# Mutating a helical minibinder against an Aminobacterium OB-fold protein

The starting design was an 83-residue minibinder that laid two helices against a nucleic acid binding OB-fold protein (tRNA/helicase-type) from Aminobacterium.

Target: MIENTVKISGRLHFIEGVQEQISRMGKYVAFSVRQDTPWEDGSIRHDFLLMRAFDSDIKEWLRDKEEGTPVRIEGKIRSSAGSGEMYVQVEKIEKITIC

Starting design: MSPRQRRYYYRLLNYYYYLQRNFNRLQNRILALKAQVADEEEQGQGQQQQEDQQRLQQLEREYRRMRRYLRRLRRYLYRLAAQ

Computed backbone of the complex, before any changes:
């Protein structure tokens, strides 16, 4: 019906650790995924992509993960109520191995 | 809850959501500045990186202050709703 799916990999980045925040949509953990992307000119682009996890199993999974853990995320792009700022609503997350 | 208490509760709840929006904006500013500092470090812009790192530390202090205040306000709103 409506297509809204993203797949993202990178390294976990916690702003001030794993802490719950509250919105009108419910309780969530806010964190980010850091991506360092090489560009054609040899420079590296640095991105910190904002994530929100509402699912209780995902929030619990995050509690014992370290800064910089490589992960793969599937989810949906959402806008924050009121501010309109975009984030990824995390639906799946798994630790990956970087070769 | 009396009508006067109900009006006070909803006024505070609206204020809480206003502050929450500003807190989310601050979070995004911090992430954007972190990306900028990382770019400056790679490009060898040490003076600019040092200045932006000081700005980042200032924003992080504001973030911690606001987080504490929001937590207190949330607990107070919970107590009012339970009366």
């Amino acid at each position: 019906m409506i297509e809204n799916t993203v797949k993202i990999s990178g390294r976990l980045h916690f702003i001030e650790g794993v802490q719950e925040q509250i919105s009108r949509m419910g309780k969530y953990v806010a964190f980010s995924v850091r991506q360092d992307t090489p560009w054609e000119d040899g420079s590296i682009r640095h991105d910190f992509l904002l994530m929100r996890a509402f699912d209780s199993d995902i929030k619990e999974w995050l509690r014992d993960k370290e800064e910089g853990t490589p992960v793969r995320i599937e989810g949906k792009i959402r806008s924050s109520a009121g501010s309109g700022e975009m984030y990824v609503q995390v639906e799946k997350i798994e630790k990956i191995t970087i070769c | 809850m009396s009508p006067r208490q109900r009006r006070y509760y909803y006024r505070l709840l609206n204020y809480y959501y206003y502050l929450q929006r500003n807190f989310n904006r601050l979070q995004n500013r911090i992430l954007a500045l972190k990306a900028q500092v990382a770019d400056e470090e790679e490009q060898g812009q040490g003076q600019q990186q040092q200045e932006d790192q000081q700005r980042l530390q200032q924003l992080e202090r504001e973030y911690r202050r606001m987080r504490r205040y929001l937590r207190r306000l949330r607990r107070y709103l919970y107590r009012l709703a339970a009366q």

Helix 1 ran from the target's loops at Arg24 and Gly82 across its strands, where binder Leu31 rested on target Ile15, Ser32, Phe48 and Leu50. Helix 2 presented arginines to target Glu16, Gln19 and Ile22.

All structures and changes in binding described here were computed, not measured. Each mutant was built on and compared with the template, the best design up to that point.

## N28A, L31Y and K34E

Together these mutations were predicted to be neutral, and the template stayed unchanged. Binder Tyr31 added contact with target His13 and Phe31, while Glu34 preserved the hydrogen bond to His13. Binder Ala28 gave up a hydrogen bond to target Glu85, so gains and losses may have cancelled.

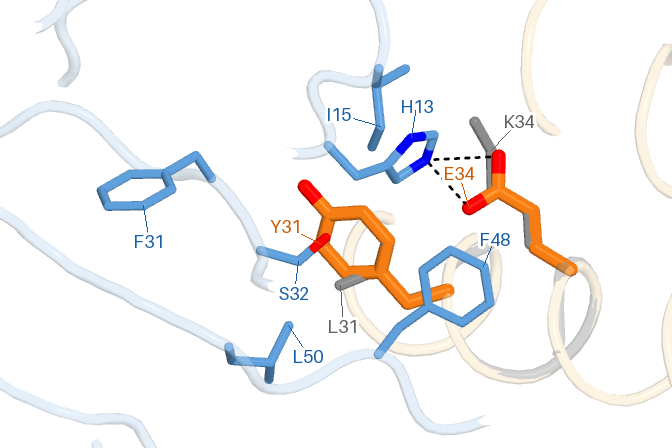
L31Y and K34E near target His13, Ile15 and Phe48, with old side chains gray, new ones orange and target residues blue. Dashes in these pictures mark polar contacts in a single prediction; the text counts only contacts that most of the models share.

## Y17E, R21N and A38L

Predicted affinity increased, and this mutant became the template. Binder Glu17 formed a salt bridge with target Arg24, where tyrosine had only packed. Binder Asn21 touched target Ser83 as well as Gly82, and the larger Leu38 reached beyond target His46 to Phe48. Both charge pairing and added nonpolar contact could have contributed.

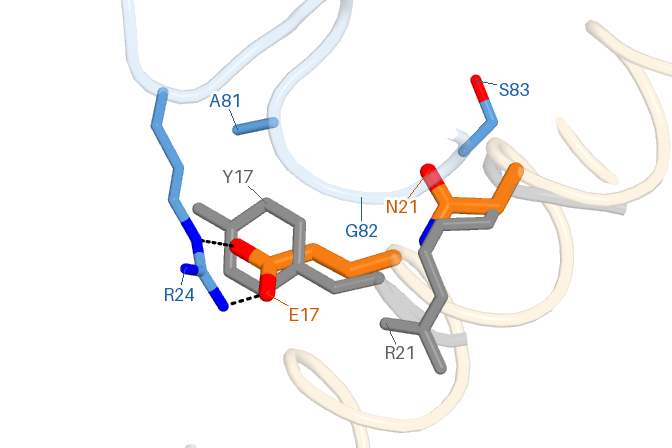
R21N and Y17E beside target Arg24, Gly82 and Ser83.

## A35N and Y78M

This pair was computed to be highly unfavorable and was dropped. Binder Ala35 had sat against target His46 and Phe48, and Tyr78 against target Ile22. Asparagine may have been too large or polar for the alanine's niche, but the mutant could not be placed reliably enough to tell.

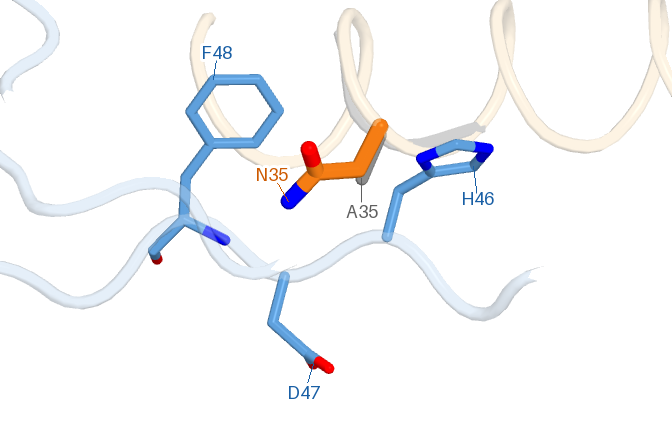
A35N near target His46 and Phe48, with the mutant overlaid on the earlier pose.

## L31Y, E42D and R74E

These mutations were predicted to be beneficial and were carried forward. Binder Tyr31 added target His13 and Leu50 to leucine's contacts, suggesting that a broad ring suited this patch. Binder Asp42 kept the hydrogen bond to target His46 but left Ile44. Binder Glu74 stayed against target Ile22 without arginine's bond to the Glu20 backbone. No single mutation could be credited.

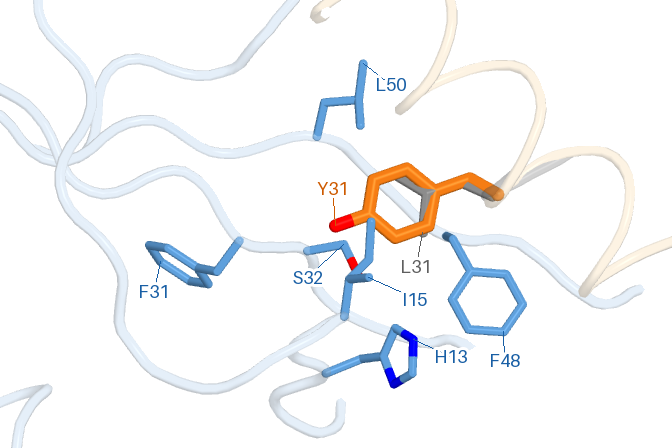
L31Y among target His13, Ile15, Ser32, Phe48 and Leu50.

## L13F and R55Q

Predicted affinity was essentially unchanged, so neither mutation was kept. Binder Leu13 had only grazed target Arg24, and neither Phe13 nor Gln55 engaged the target consistently.

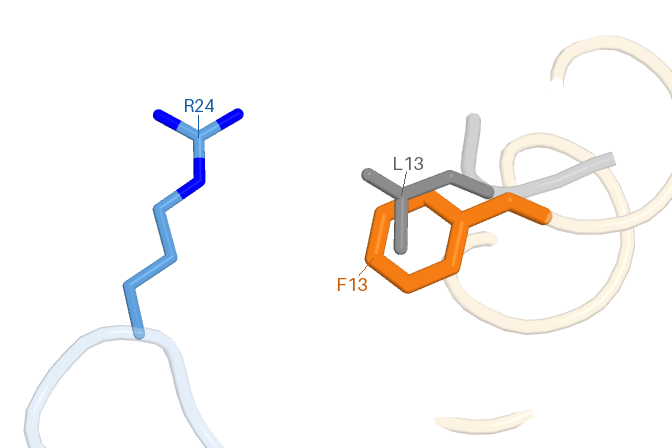
L13F near target Arg24.

## N14S and R67I

The pair was predicted to be harmless but brought no gain, and the template stood. Binder Ser14 lost a marginal contact with target Arg24. Binder Ile67 lay against target Gln19 as arginine had, while binder Arg64 gained a salt bridge with target Glu16.

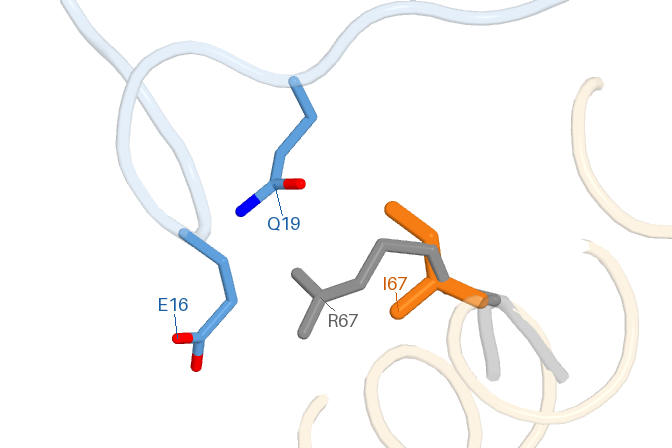
R67I beside target Glu16 and Gln19.

## N21L, Y31H and R67K

Predicted affinity was lower, and the mutant was set aside. Binder His31 hydrogen-bonded to target Ser32 but lost tyrosine's contact with His13, and binder Leu21 no longer touched target Ser83. The reduced packing may have outweighed a new salt bridge from binder Lys67 to target Glu16.

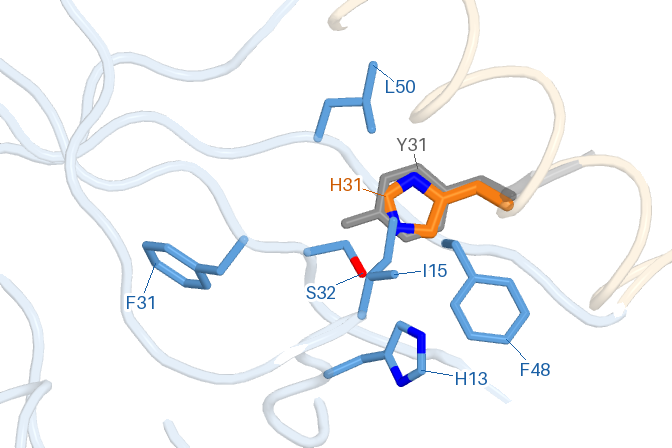
Y31H facing target His13, Ser32, Phe48 and Leu50.

## N21Q, R64E and E74K

This combination was predicted to be strongly deleterious and was discarded. Binder Gln21 and Lys74 kept their predecessors' contacts, but Glu64 put a negative charge close to target Glu16. Repulsion there was a plausible cause, though lysine near target Lys27 may also have mattered.

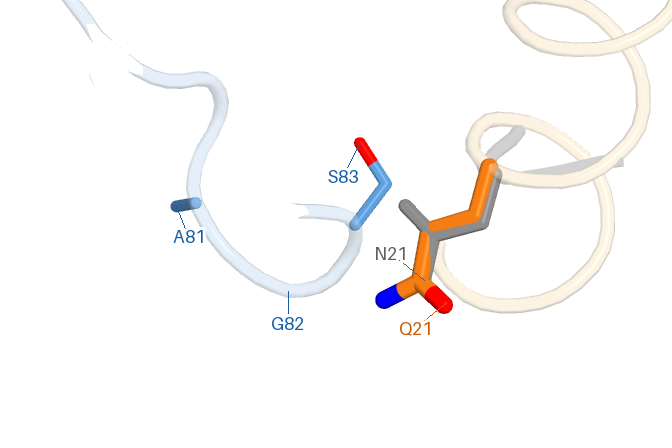
N21Q beside target Gly82 and Ser83.

## I30A and E74L

Predicted affinity fell sharply, leaving the template in place. Binder Ile30 had covered target Ile15, and Glu74 had touched target Ile22. Alanine would offer less nonpolar surface and leucine would remove a charge, but no dependable pose emerged to test either explanation.

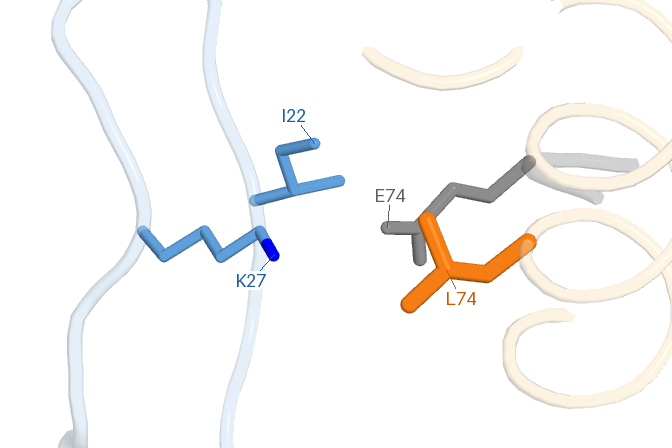
E74L near target Ile22 and Lys27.

## L38V, Y63V and Y78W

The trio was predicted to be very harmful and was not adopted. Binder Val38 lost leucine's hold on target Arg34, His46 and Phe48, and Val63 lost target Ile15, probably because valine was too short. Binder Trp78 retained tyrosine's contacts. The pose shifted, breaking the salt bridge from binder Glu17 to target Arg24.

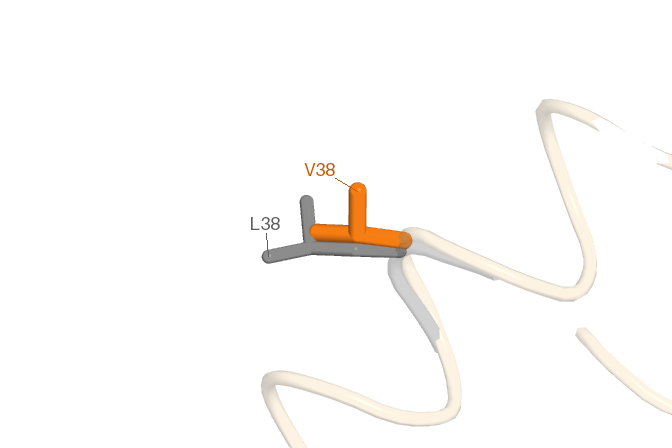
L38V with the old binder overlaid on the new pose, and no target residue close enough to draw.

## N21Q, D39P and R64Q

These mutations were computed to be strongly unfavorable and were rejected. The model gave no trustworthy binding position. Proline at binder position 39, near target Ile44 and His46, could have disrupted helix 1, while Gln64 removed a positive charge beside target Glu16. N21Q had now appeared in two poor mutants, though never alone.

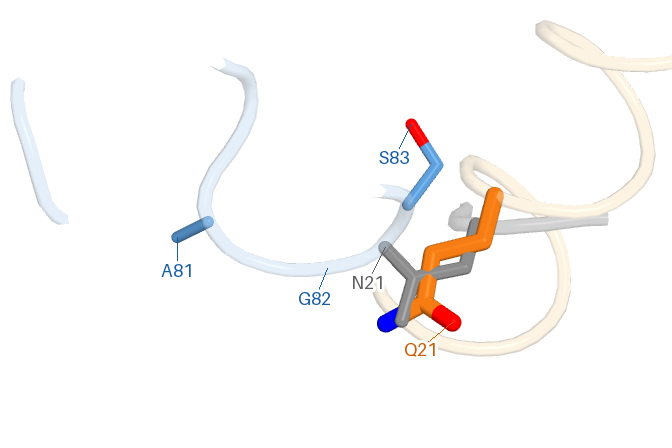
N21Q next to target Ala81, Gly82 and Ser83.

## I30L, D42G and R67P

Predicted affinity was far lower, and the template was retained. The replaced residues had contacted target Ile15, His46 and Gln19, respectively, and the mutant's placement was uncertain. Glycine could not supply the side-chain bond to His46, and both glycine and proline tend to destabilize helices.

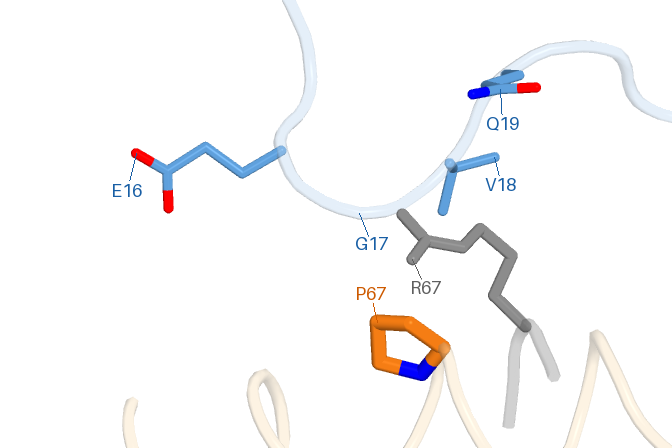
R67P alongside target Glu16 to Gln19.

## L13F and E60L

This pair was predicted to be helpful and gave the next template. Binder Phe13 still had no consistent target contact, and Leu60 only brushed target Ile15. Nearby, binder Arg64 gained a salt bridge to target Glu16, and Tyr63 packed against that residue too. Since L13F had been neutral alongside R55Q, removing the acid at position 60 was the likelier cause, although the same Glu16 contacts had also appeared in a neutral mutant.

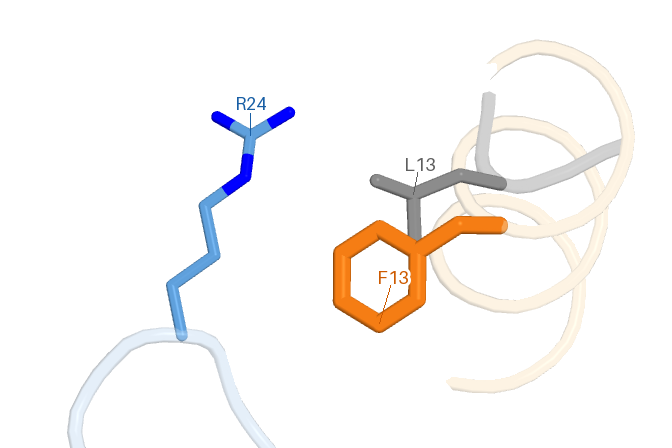
L13F in the vicinity of target Arg24.

## Q20N, N28A and K34E

Predicted affinity rose, and these mutations joined the template. Binder Gln20 had scarcely reached the target, whereas the shorter Asn20 hydrogen-bonded to target Gln21, Tyr28 and the Ile22 backbone. Binder Glu34 gained a bond to target His13, and binder Phe13 and Asn14 now engaged target Arg24. Binder Ala28 surrendered the bond to target Glu85. N28A and K34E had earlier been part of a neutral mutant, which pointed toward Asn20 without isolating it.

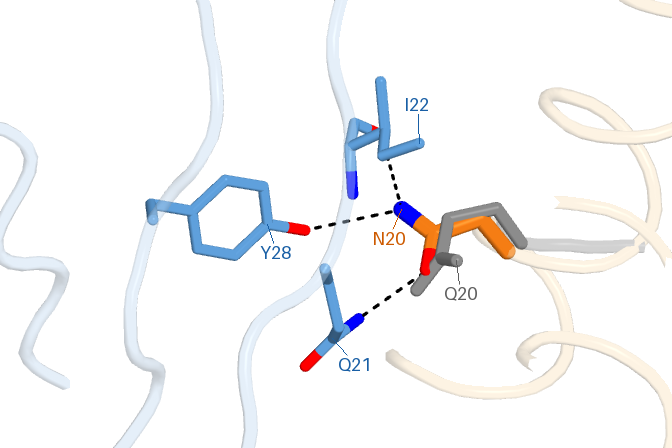
Q20N among target Gln21, Ile22 and Tyr28.

## Y16I, I30T and R67E

A large decrease in affinity was predicted, and none of these was kept. Binder Ile16 lost tyrosine's hydrogen bond to the target Ile22 backbone and most of its packing. Binder Thr30 still touched target Ile15, but with a more polar side chain. Binder Glu67 lost the salt bridge to target Glu16, again placing an acid near an acid.

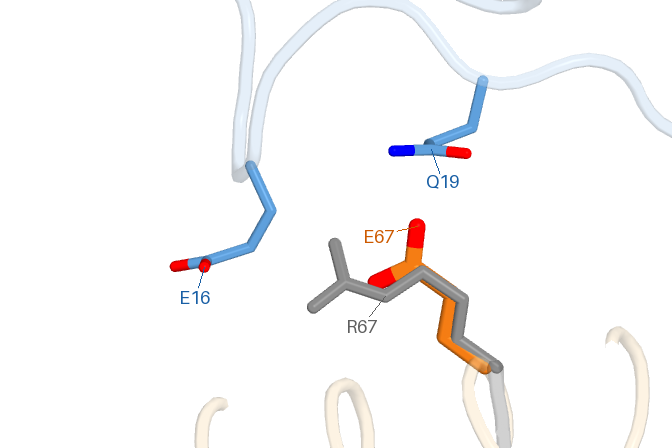
R67E near target Glu16 and Gln19.

## N21R, R67Y and E74D

This mutant was computed to be unfavorable and did not replace the template. Binder Arg21 touched target Gly82 just as asparagine had. Binder Tyr67 traded the salt bridge with target Glu16 for a bond to the Glu20 backbone, and the shorter Asp74 lost the salt bridge with target Lys27. The missing charge pairs offered a likely explanation.

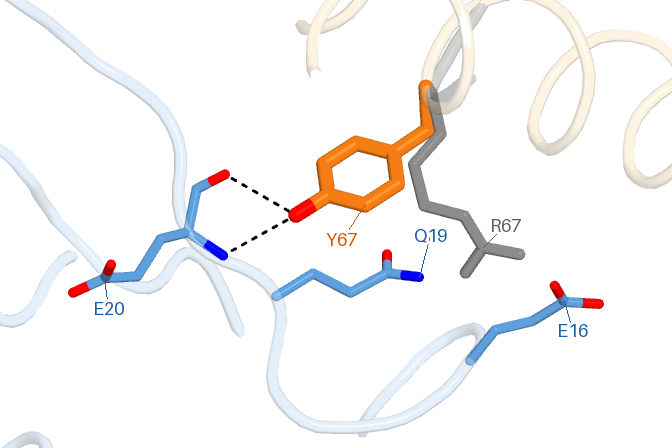
R67Y beside target Glu16, Gln19 and Glu20.

## D42E and Y63K

The pair was predicted to be severely deleterious and was dropped. Binder Glu42 kept the bond to target His46 and regained Ile44. Binder Lys63 still touched target Ile15 and formed a salt bridge with Glu16, but Arg67 lost its own, and binder Tyr16 lost its bond to the target Ile22 backbone. Removing the ring at position 63 may have mattered, though the contacts did not explain so large a drop.

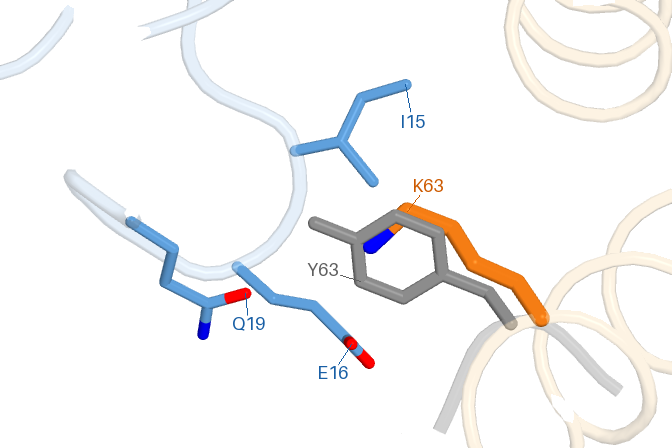
Y63K near target Ile15, Glu16 and Gln19.

## The final design and what the target wants

The best design was the template left after Q20N, N28A and K34E. It also carried L13F, Y17E, R21N, L31Y, A38L, E42D, E60L and R74E. Its predicted affinity was far higher than at the start, and its interface was modelled with confidence.

Final design: MSPRQRRYYYRLFNYYEYLNNNFNRLQARIYALEAQVLDEEDQGQGQQQQEDQQRLQQLLREYRRMRRYLRRLERYLYRLAAQ

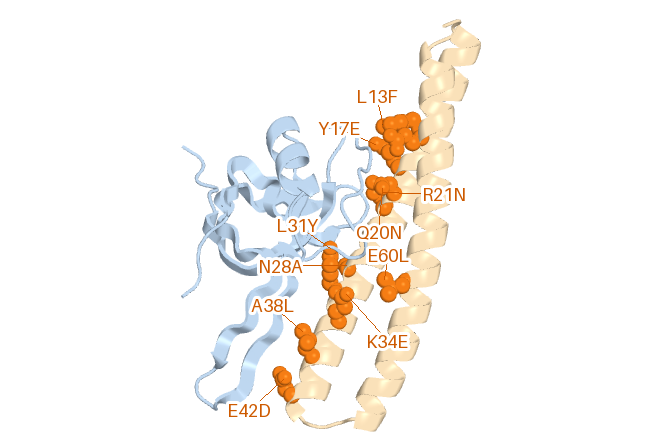
The final complex, with the target pale blue, the binder pale orange and side chains that differ from the start as orange spheres.

Because mutations always came in groups, preferences at individual positions remained inferences. On the target's strands and adjoining Ile15, the predictions favored broad nonpolar coverage: binder Tyr31 across target His13, Ile15, Ser32, Phe48 and Leu50, binder Ile30 and Tyr63 on Ile15, and Leu38 with a small Ala35 against Phe48. Binder Glu34 and Asp42 added hydrogen bonds to target His13 and His46.

At the loops, the predictions favored matched polar groups. Binder Asn20, Asn24 and Tyr16 hydrogen-bonded around target Gln21, Ile22 and Tyr28, and Asn21 sat against target Gly82. Binder Glu17 and Glu74 paired with target Arg24 and Lys27. Binder Arg64 and Arg67 paired with target Glu16, although isoleucine at 67 was tolerated in an earlier template. The bond to target Glu85 appeared dispensable.

The predictions argued against acids near target Glu16, smaller side chains at binder positions 30, 31, 38 and 63, and proline or glycine within the helices.